Side-chain swaps in an antibody against a Ralstonia DUF1508 protein

The starting design is an antibody Fv that sits across the strands and loops of its target, a DUF1508 domain-containing protein from Ralstonia.

Target: MQRTRNVKRHLWTSRPWRKSVAGHSYLRADGYITRIEAGSAAWRFEVRAIGATEICRCGDGFRSVEAARLAAFDAITDLLLKQAGRPASL

Starting design: VH: QVQLVQSGAEVKKPGASVKVSCKAFGYTFDYYVTHWVRQAPGQGLEWVGWIHHYSGKTNYAQKFQGRVTMTRDTSISTAYMELSRLRSDDTAVYYCARSDDEEPWLQIWGQGTMVTVSS VL: DIQMTQSPSSVSASVGDRVTIACRASESIDDYLNWYQQRPGKAPQLLIYAADNLQSGVPSRFSGSGSGTDFTLTINSLQPEDFATYYCQQYQNYQVTFGGGTKLEIK

In silico complex, binder last:
């Protein structure tokens, strides 16, 4: 049982997600801004680093806001693990 | 990449109105918010309000409620601020600045427009 | 309205000094605070967003800290180009308030 990962994923979806002026759900956490948008048939997410304009991760085709938020958590977790695996800059 | 270019200096009499324009250059105008910030000579920065370009939604500082109107024309990527019933203490440089619609980080600024109100 | 009190209103310092500028909010604003630099005759420029995040292209000698009501901007190893006025700005609930500014004069 992946209790620790599942607990972290659940807690992440329960964070204080906010609405933008445009009405999209977003969260500023872990060095990233995550945006969740409703499409015509499915939900999608976009992740960008704080202060950046470029999207560094995205996904679509989700059945719910929660599914999109969970997928965004997985994407950010992957980004953070890749950063932790890099040698320290001299 | 984004540049904001404002209209030229204005000289107005008390009781008149002024309309300042802010033309955006760059990628996509509709996704952003324009803030208007003024600065009287030798004074600090004072927020006037913002307009969200896609929706047209506005939010004005209480001090300017009833005297300010912010609009935009998305076809020419231009935001506007109109201030009515001008007084001498409205003399200031008026800046436009751009933020995302999520958090108001004023990352890109126009060059400023001097508005002088004198009799 | 949330009021922002900025101190000191001015400071004189030498090149190489460490300078700290304070900003206090009238109520908690979490980390919803930005810092701006304005050089004479120029538009303001964003330095720090969300309390402690350095804007792209800003030198690492600038740093921000704080949350809640008390915030600081620190300049380590002051340079001649840092002669400017500095403003904090809160943005809680999509409302914006600037601090009164701190004028930094270099001896």
């Amino acid at each position: 049982m992946q209790r620790t990962r599942n607990v972290k994923r659940h807690l992440w979806t329960s964070r204080p997600w906010r609405k933008s002026v445009a009405g999209h759900s977003y969260l500023r956490a872990d060095g990233y801004i995550t945006r969740i948008e409703a499409g015509s048939a499915a939900w999608r997410f976009e992740v960008r680093a704080i202060g950046a304009t470029e999207i560094c991760r995205c996904g679509d085709g989700f059945r719910s806001v929660e599914a999109a938020r969970l997928a965004a958590f997985d994407a950010i977790t992957d980004l953070l693990l890749k950063q932790a695996g890099r040698p320290a800059s001299l | 990449q984004v540049q904001l270019v404002q209209s030229g200096a204005e000289v107005k009499k008390p009781g008149a109105s002024v309309k300042v324009s802010c033309k955006a250059f760059g990628y996509t105008f509709d996704y952003y918010v324009t803030h208007w910030v003024r600065q009287a000579p030798g004074q600090g920065l004072e927020w006037v309000g913002w307009i969200h370009h896609y929706s047209g939604k506005t939010n004005y500082a209480q001090k300017f409620q009833g005297r300010v109107t912010m609009t935009r024309d998305t076809s020419i990527s231009t935001a506007y601020m109109e201030l009515s019933r001008l007084r001498s203490d409205d003399t200031a440089v008026y800046y436009c600045a751009r933020s995302d619609d999520e958090e108001p980080w004023l990352q890109i600024w126009g060059q400023g427009t001097m508005v002088t109100v004198s009799s | 309205d949330i009021q922002m009190t900025q101190s000191p209103s001015s400071v004189s310092a030498s090149v190489g000094d460490r300078v700290t500028i304070a900003c206090r909010a009238s109520e908690s604003i979490d980390d919803y605070l930005n810092w701006y630099q304005q050089r004479p005759g120029k538009a303001p420029q964003l330095l720090i967003y969300a309390a402690d995040n350095l804007q792209s292209g800003v030198p690492s000698r600038f740093s921000g800290s704080g949350s809640g009501t008390d915030f600081t901007l620190t300049i380590n190893s002051l340079q001649p180009e840092d002669f400017a006025t500095y403003y904090c700005q809160q943005y809680q609930n999509y409302q914006v308030t600037f601090g009164g500014g701190t004028k930094l004069e270099i001896k």

Every structure here, like every gain, loss or tie, is computed rather than measured. Numbering is sequential along each chain, and residues with no heavy-chain or light-chain label belong to the target.

Heavy-chain Asp100, Asp101, Glu102 and Glu103, an acidic run in CDR-H3, form salt bridges with the target's Arg28, Arg35 and Arg48. Aromatic side chains from both chains gather around Val21 and Ile50. Each step is compared with the working design, the best so far, and only improvements are carried forward.

What do light-chain Y32S and Y94L do? The first tyrosine hydrogen-bonds to Arg18 and rests against it and Arg28; the second bonds to the Lys19 backbone and touches Ser20 and Val21. The pair is computed to be neutral. Serine keeps the Arg18 bond and leucine keeps the Val21 contact, which may be enough.

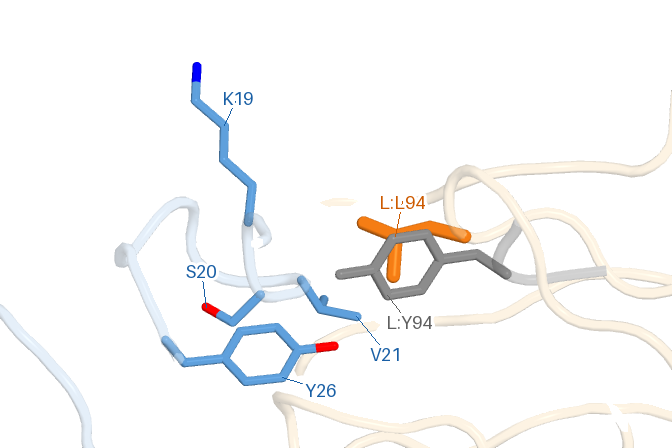
Light-chain Y94L near Lys19, Ser20, Val21 and Tyr26, with the old side chain gray, the new one orange and target residues blue. Throughout, dashed lines are the polar contacts of just the one model drawn; the discussion ignores those that don't recur across predictions.

How about light-chain Y49W and Y91D? The first tyrosine lies against Ile50 and Gly51, bonding to the Ile50 backbone, while the second grazes Arg28. A much weaker binder is expected. No reliable pose emerges, so contacts cannot explain the loss.

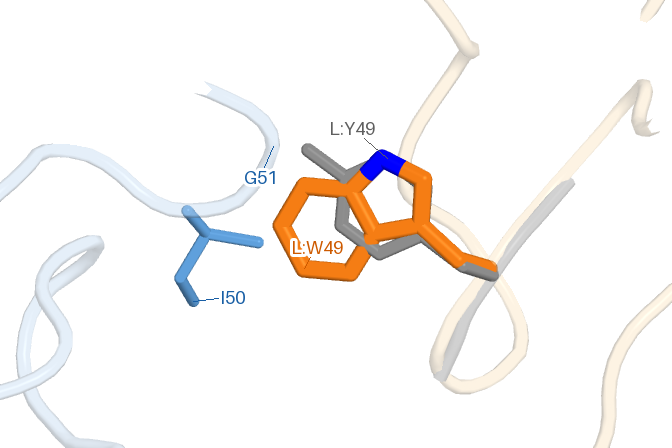
Light-chain Y49W beside Ile50 and Gly51, overlaid on the earlier design's pose.

What happens with heavy-chain H52Y and E102F? The histidine touches Val21 and Ala22; the glutamate contacts Ser20 and Tyr26 and pairs with Arg35 and Arg48. Predicted binding is about unchanged. Tyrosine keeps the histidine's contacts, while phenylalanine trades the salt bridges for packing against Tyr26, Ile33 and Arg48. Gains and losses may cancel.

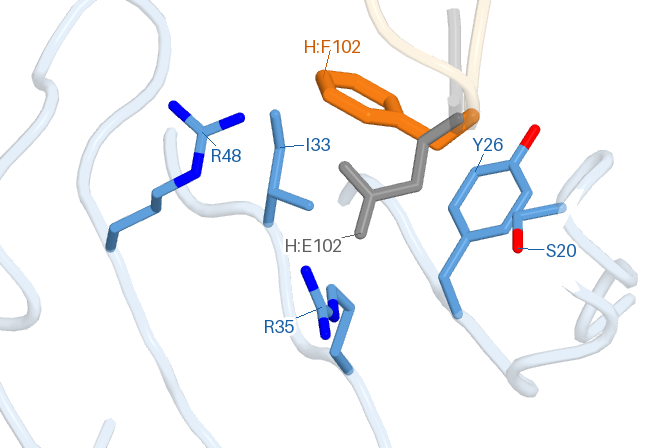
Heavy-chain E102F among Tyr26, Ile33, Arg35 and Arg48.

What does heavy-chain P104F do, replacing a proline with no lasting target contact? The swap is computed to be favorable and joins the working design. The new ring meets Val21, probably burying more of that hydrophobic side chain.

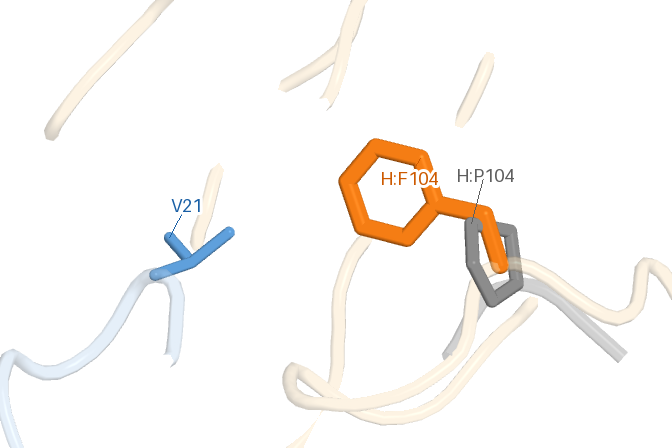
Heavy-chain P104F beside Val21.

How does light-chain A50L fare, where alanine only brushes Arg28? It is computed to be unfavorable. Leucine presses against Arg28, but heavy-chain Trp105 loses its contact there, suggesting that the two compete for room.

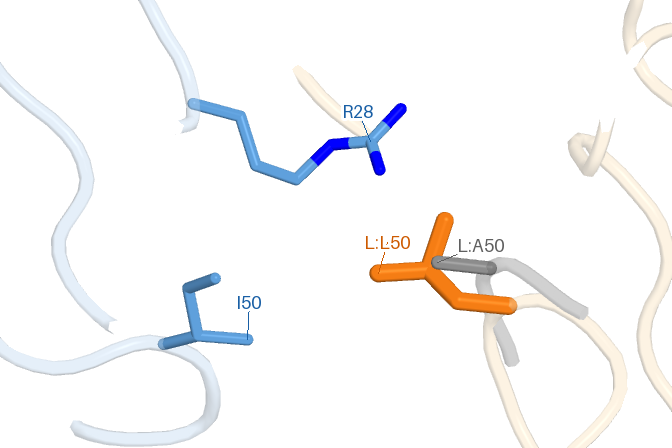
Light-chain A50L near Arg28 and Ile50.

What about light-chain Y32E and Y49N, replacing tyrosines that engage Arg18 and Ile50 respectively? This variant is expected to be a weaker binder. Glutamate forms a salt bridge with Arg18, but asparagine hardly reaches Ile50. The lost packing may outweigh the new charge pair.

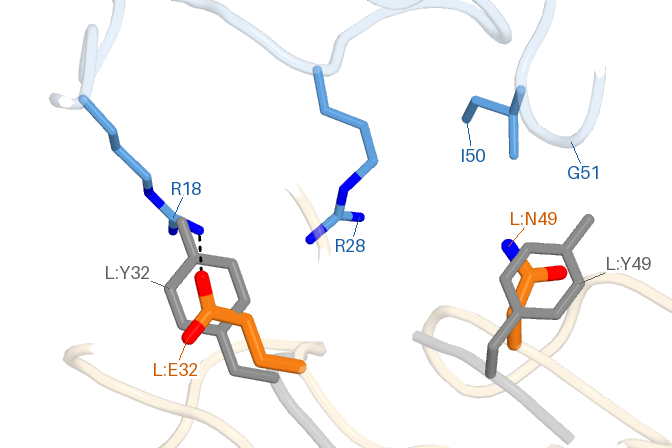
Light-chain Y32E and Y49N with Arg18, Arg28, Ile50 and Gly51.

What follows from heavy-chain D100G and D101N? The first aspartate pairs with Arg48; the second pairs with Arg35 and hydrogen-bonds along Ser20, Val21 and Ala22. The step is computed to be unfavorable. Asparagine keeps the hydrogen bonds, but both salt bridges go, and heavy-chain Glu102 releases His24 and Arg48. Reduced negative charge is a likely cause.

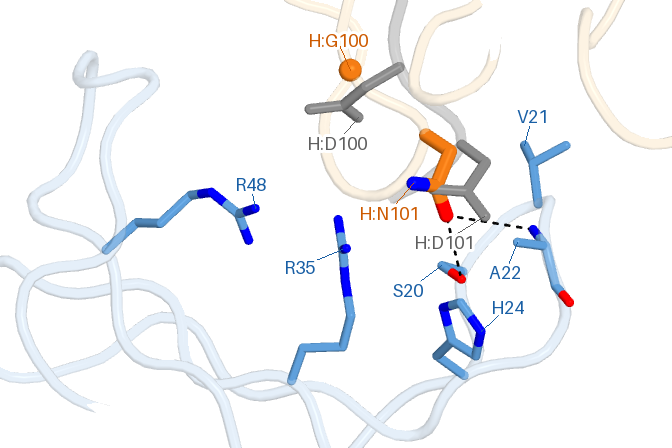
Heavy-chain D100G and D101N near Ser20, Val21, Arg35 and Arg48.

And heavy-chain D101F with E103Q? These replace that same hydrogen-bonding aspartate and a glutamate that holds Tyr26 and Arg28. The result is expected to be a far weaker binder. There is no dependable pose to inspect, though removing acids that face arginines plausibly contributes.

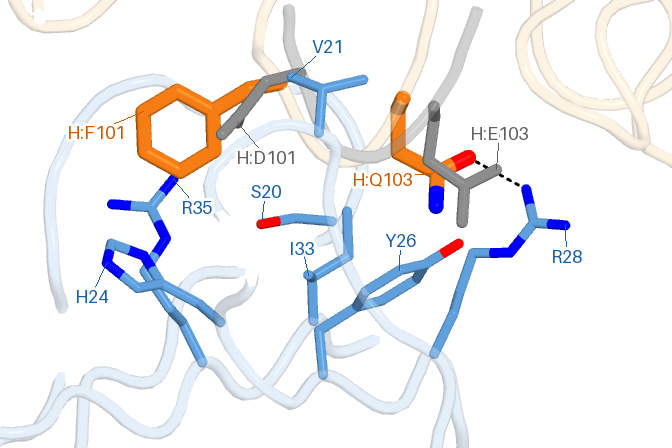
Heavy-chain D101F and E103Q near Ser20, Tyr26, Arg28 and Arg35.

What does heavy-chain E102I do alone? In the working design, this glutamate hydrogen-bonds with His24 and Tyr26 and bridges to Arg35 and Arg48. The swap is computed to be unfavorable. Isoleucine lies against Tyr26, Ile33 and Arg35, and heavy-chain Glu103 loses its Tyr26 bond. The packing apparently fails to repay the lost polar contacts.

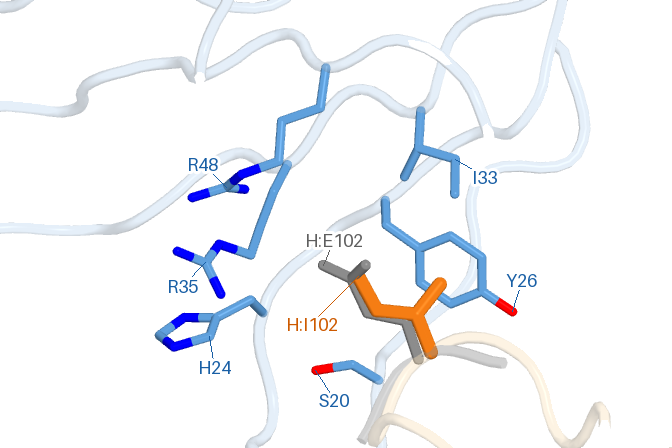
Heavy-chain E102I among His24, Tyr26, Ile33, Arg35 and Arg48.

How do heavy-chain K57Y and light-chain A50E fare? The lysine bonds to the Val21 backbone, and the alanine skims Arg28. Together the swaps are computed to be strongly unfavorable. The complex cannot be placed with confidence, leaving the cause open.

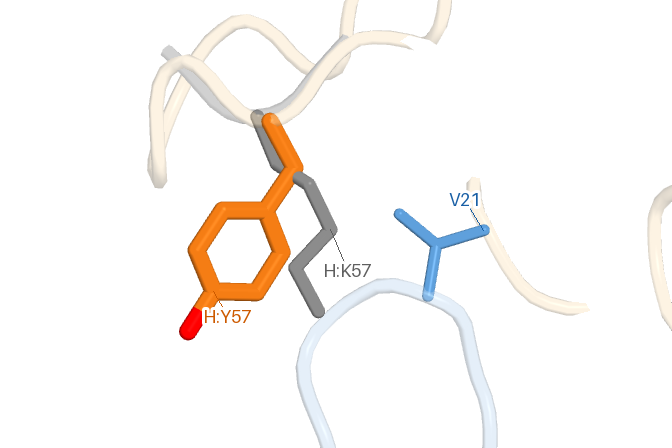
Heavy-chain K57Y beside Val21, overlaid on the earlier design's pose.

What if heavy-chain E102I comes with light-chain Y32F? The glutamate bridges Arg35 and Arg48, and the tyrosine bonds to Arg18. A weaker binder is expected. Isoleucine packs as before, phenylalanine touches Arg18 without a hydrogen bond, and heavy-chain Trp105 leaves Arg28. Since the heavy-chain swap is unfavorable alone, the missing hydroxyl need not be responsible.

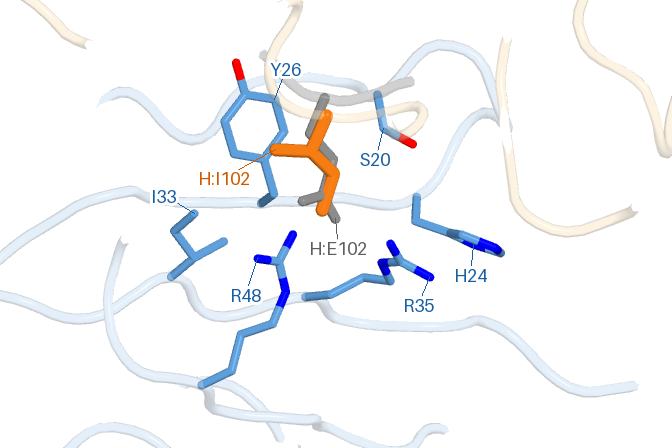
Heavy-chain E102I with Tyr26, Ile33, Arg35 and Arg48.

What comes of heavy-chain H52Q and light-chain Y94N? Both old rings touch Val21, with the histidine also meeting Ala22 and the tyrosine Ser20. This step is computed to be very unfavorable. Glutamine keeps only Val21, asparagine scarcely reaches Lys19 and Val21, and CDR-H3 loses hydrogen bonds to His24 and Tyr26. Thinning the aromatic cover around Val21 may loosen the neighboring contacts too.

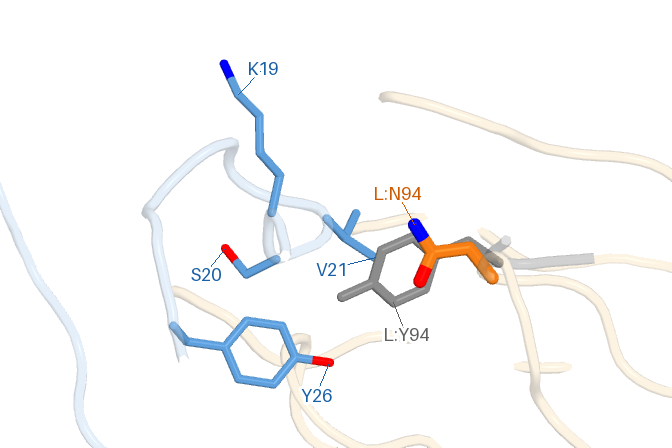
Light-chain Y94N near Lys19, Ser20, Val21 and Tyr26.

What about light-chain Y32D alone, at the tyrosine that bonds to Arg18? The computed effect is neutral. Aspartate pairs with Arg18 and Arg28, and heavy-chain Glu103 gains a bridge to Arg18, but heavy-chain Asp101 loses its bridge to Arg35. The new charge pairs seem only to offset what is lost.

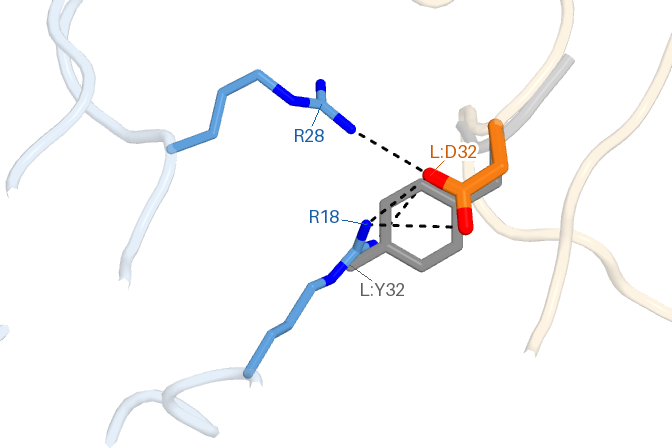
Light-chain Y32D with Arg18 and Arg28.

How does heavy-chain H52Y fare with light-chain Q92S? The histidine rests on Val21 and Ala22, while the glutamine has no stable target contact. The variant is expected to be a stronger binder and becomes the working design. Tyrosine keeps the histidine's contacts, serine makes a backbone hydrogen bond to Arg18, and light-chain Tyr94 also engages Arg18. Meanwhile, light-chain Tyr32 loses its Arg18 bond and heavy-chain Asp101 its Arg35 bridge. A better grip on Arg18 or the larger ring beside Val21 could explain the gain, but neither swap is tested alone.

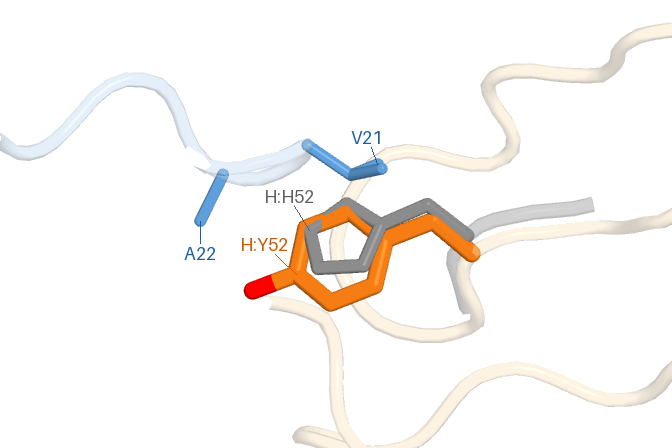
Heavy-chain H52Y beside Val21 and Ala22.

What do heavy-chain E102F and W105I do? The glutamate bridges Arg35 and Arg48, and the tryptophan spans Arg28 and Ile50. The pair is computed to be unfavorable. Phenylalanine meets Ser20, Tyr26 and Ile33, isoleucine finds no lasting partner, and heavy-chain Asp100 loses Arg48. Lost charge pairing and lost packing may both count.

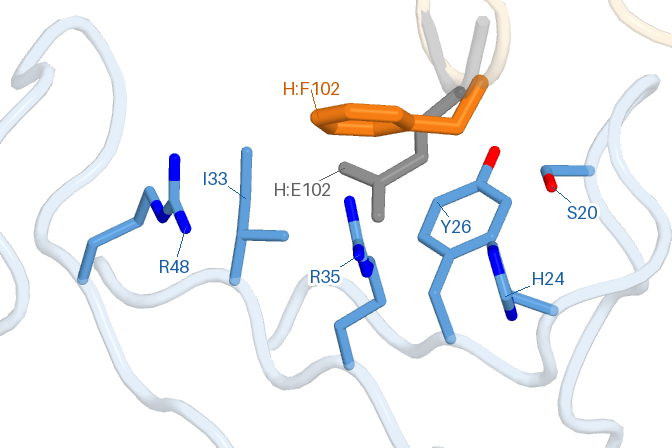
Heavy-chain E102F among Ser20, Tyr26, Ile33, Arg35 and Arg48.

And heavy-chain E102F with E103W? Between them, these glutamates hold His24, Tyr26, Arg28, Arg35 and Arg48. A far weaker binder is expected. No trustworthy pose results, but two bulky, uncharged rings plausibly suit this basic patch poorly.

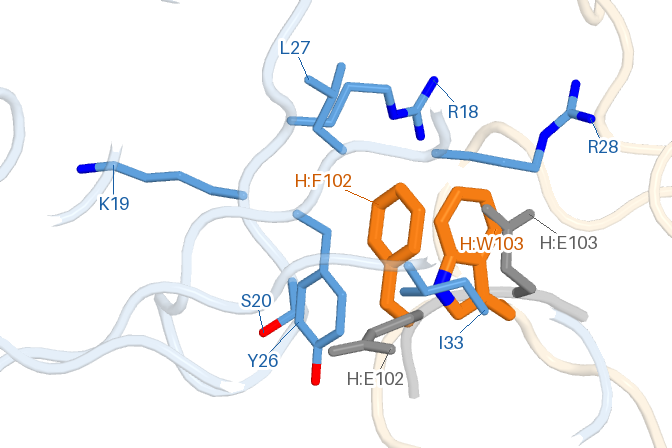
Heavy-chain E102F and E103W near Arg18, Tyr26, Arg28 and Ile33.

What if heavy-chain E102F accompanies light-chain Y94T? The glutamate pairs with Arg35 and Arg48; the tyrosine bonds to Arg18 and Tyr26 and covers Ser20 and Val21. This combination is computed to be unfavorable. Phenylalanine again meets Ser20, Tyr26 and Ile33, threonine falls out of contact, and heavy-chain Trp105 shifts from Arg28 and Ile50 to Ile33. Threonine is probably too short to replace the ring, though the lost salt bridges may also matter.

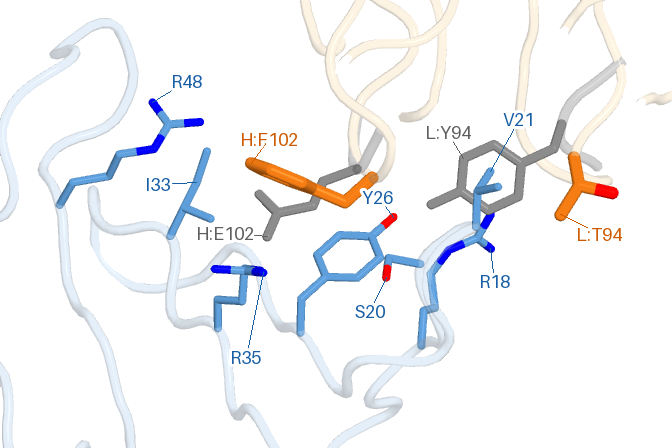
Heavy-chain E102F and light-chain Y94T with Arg18, Val21, Tyr26 and Arg35.

How about light-chain A50E and Y94D? The alanine grazes Arg28, and the tyrosine contacts Arg18, Ser20, Val21 and Tyr26. The step is computed to be strongly unfavorable. Glutamate gains a salt bridge to Arg28, while aspartate only brushes Arg18. Added charge apparently cannot replace the ring's broad contact, and the larger side chain beside Arg28 may carry its own cost.

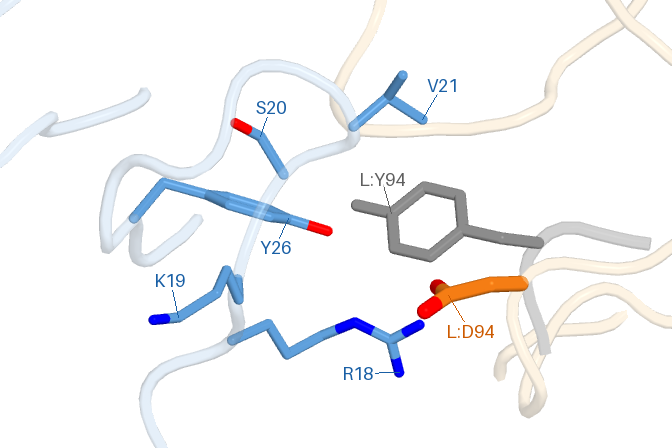
Light-chain Y94D near Arg18, Ser20, Val21 and Tyr26.

The best design overall carries heavy-chain H52Y and P104F with light-chain Q92S. It is expected to be a much stronger binder than the start, with moderate confidence in its modelled interface.

Final design: VH: QVQLVQSGAEVKKPGASVKVSCKAFGYTFDYYVTHWVRQAPGQGLEWVGWIYHYSGKTNYAQKFQGRVTMTRDTSISTAYMELSRLRSDDTAVYYCARSDDEEFWLQIWGQGTMVTVSS VL: DIQMTQSPSSVSASVGDRVTIACRASESIDDYLNWYQQRPGKAPQLLIYAADNLQSGVPSRFSGSGSGTDFTLTINSLQPEDFATYYCQQYSNYQVTFGGGTKLEIK

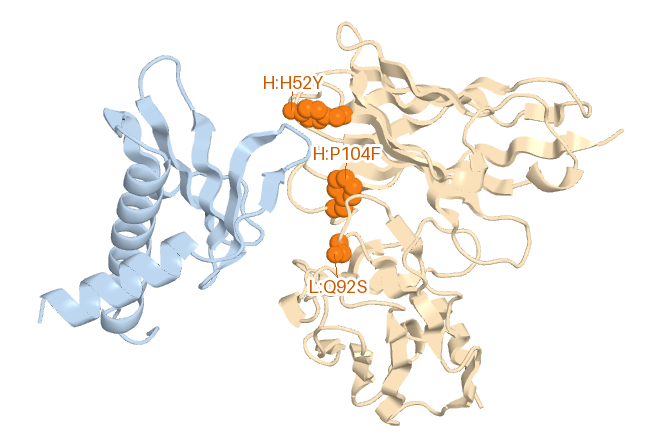
The whole final complex, with the target pale blue, the binder pale orange and side chains that differ from the start as orange spheres.

For this target, the predictions favor an acidic CDR-H3 surrounded by aromatic rings. Heavy-chain Asp100, Glu102 and Glu103 pair with Arg28, Arg35 and Arg48, while heavy-chain Asp101 hydrogen-bonds along Ser20 to Ala22. Val21 is best covered by heavy-chain Trp50, Tyr52 and Phe104 with light-chain Tyr94, and Ile50 by heavy-chain Trp105 and light-chain Tyr49. Arg18 takes hydrogen bonds from CDR-L3, while light-chain position 32 can tolerate a small polar or acidic residue.

The predictions discourage stripping acids from CDR-H3, enlarging light-chain Ala50, or replacing the rings beside Val21 and Ile50 with smaller polar side chains, although much of that evidence comes from paired swaps. The clearest single gain comes from adding hydrophobic contact at a position that has none to lose.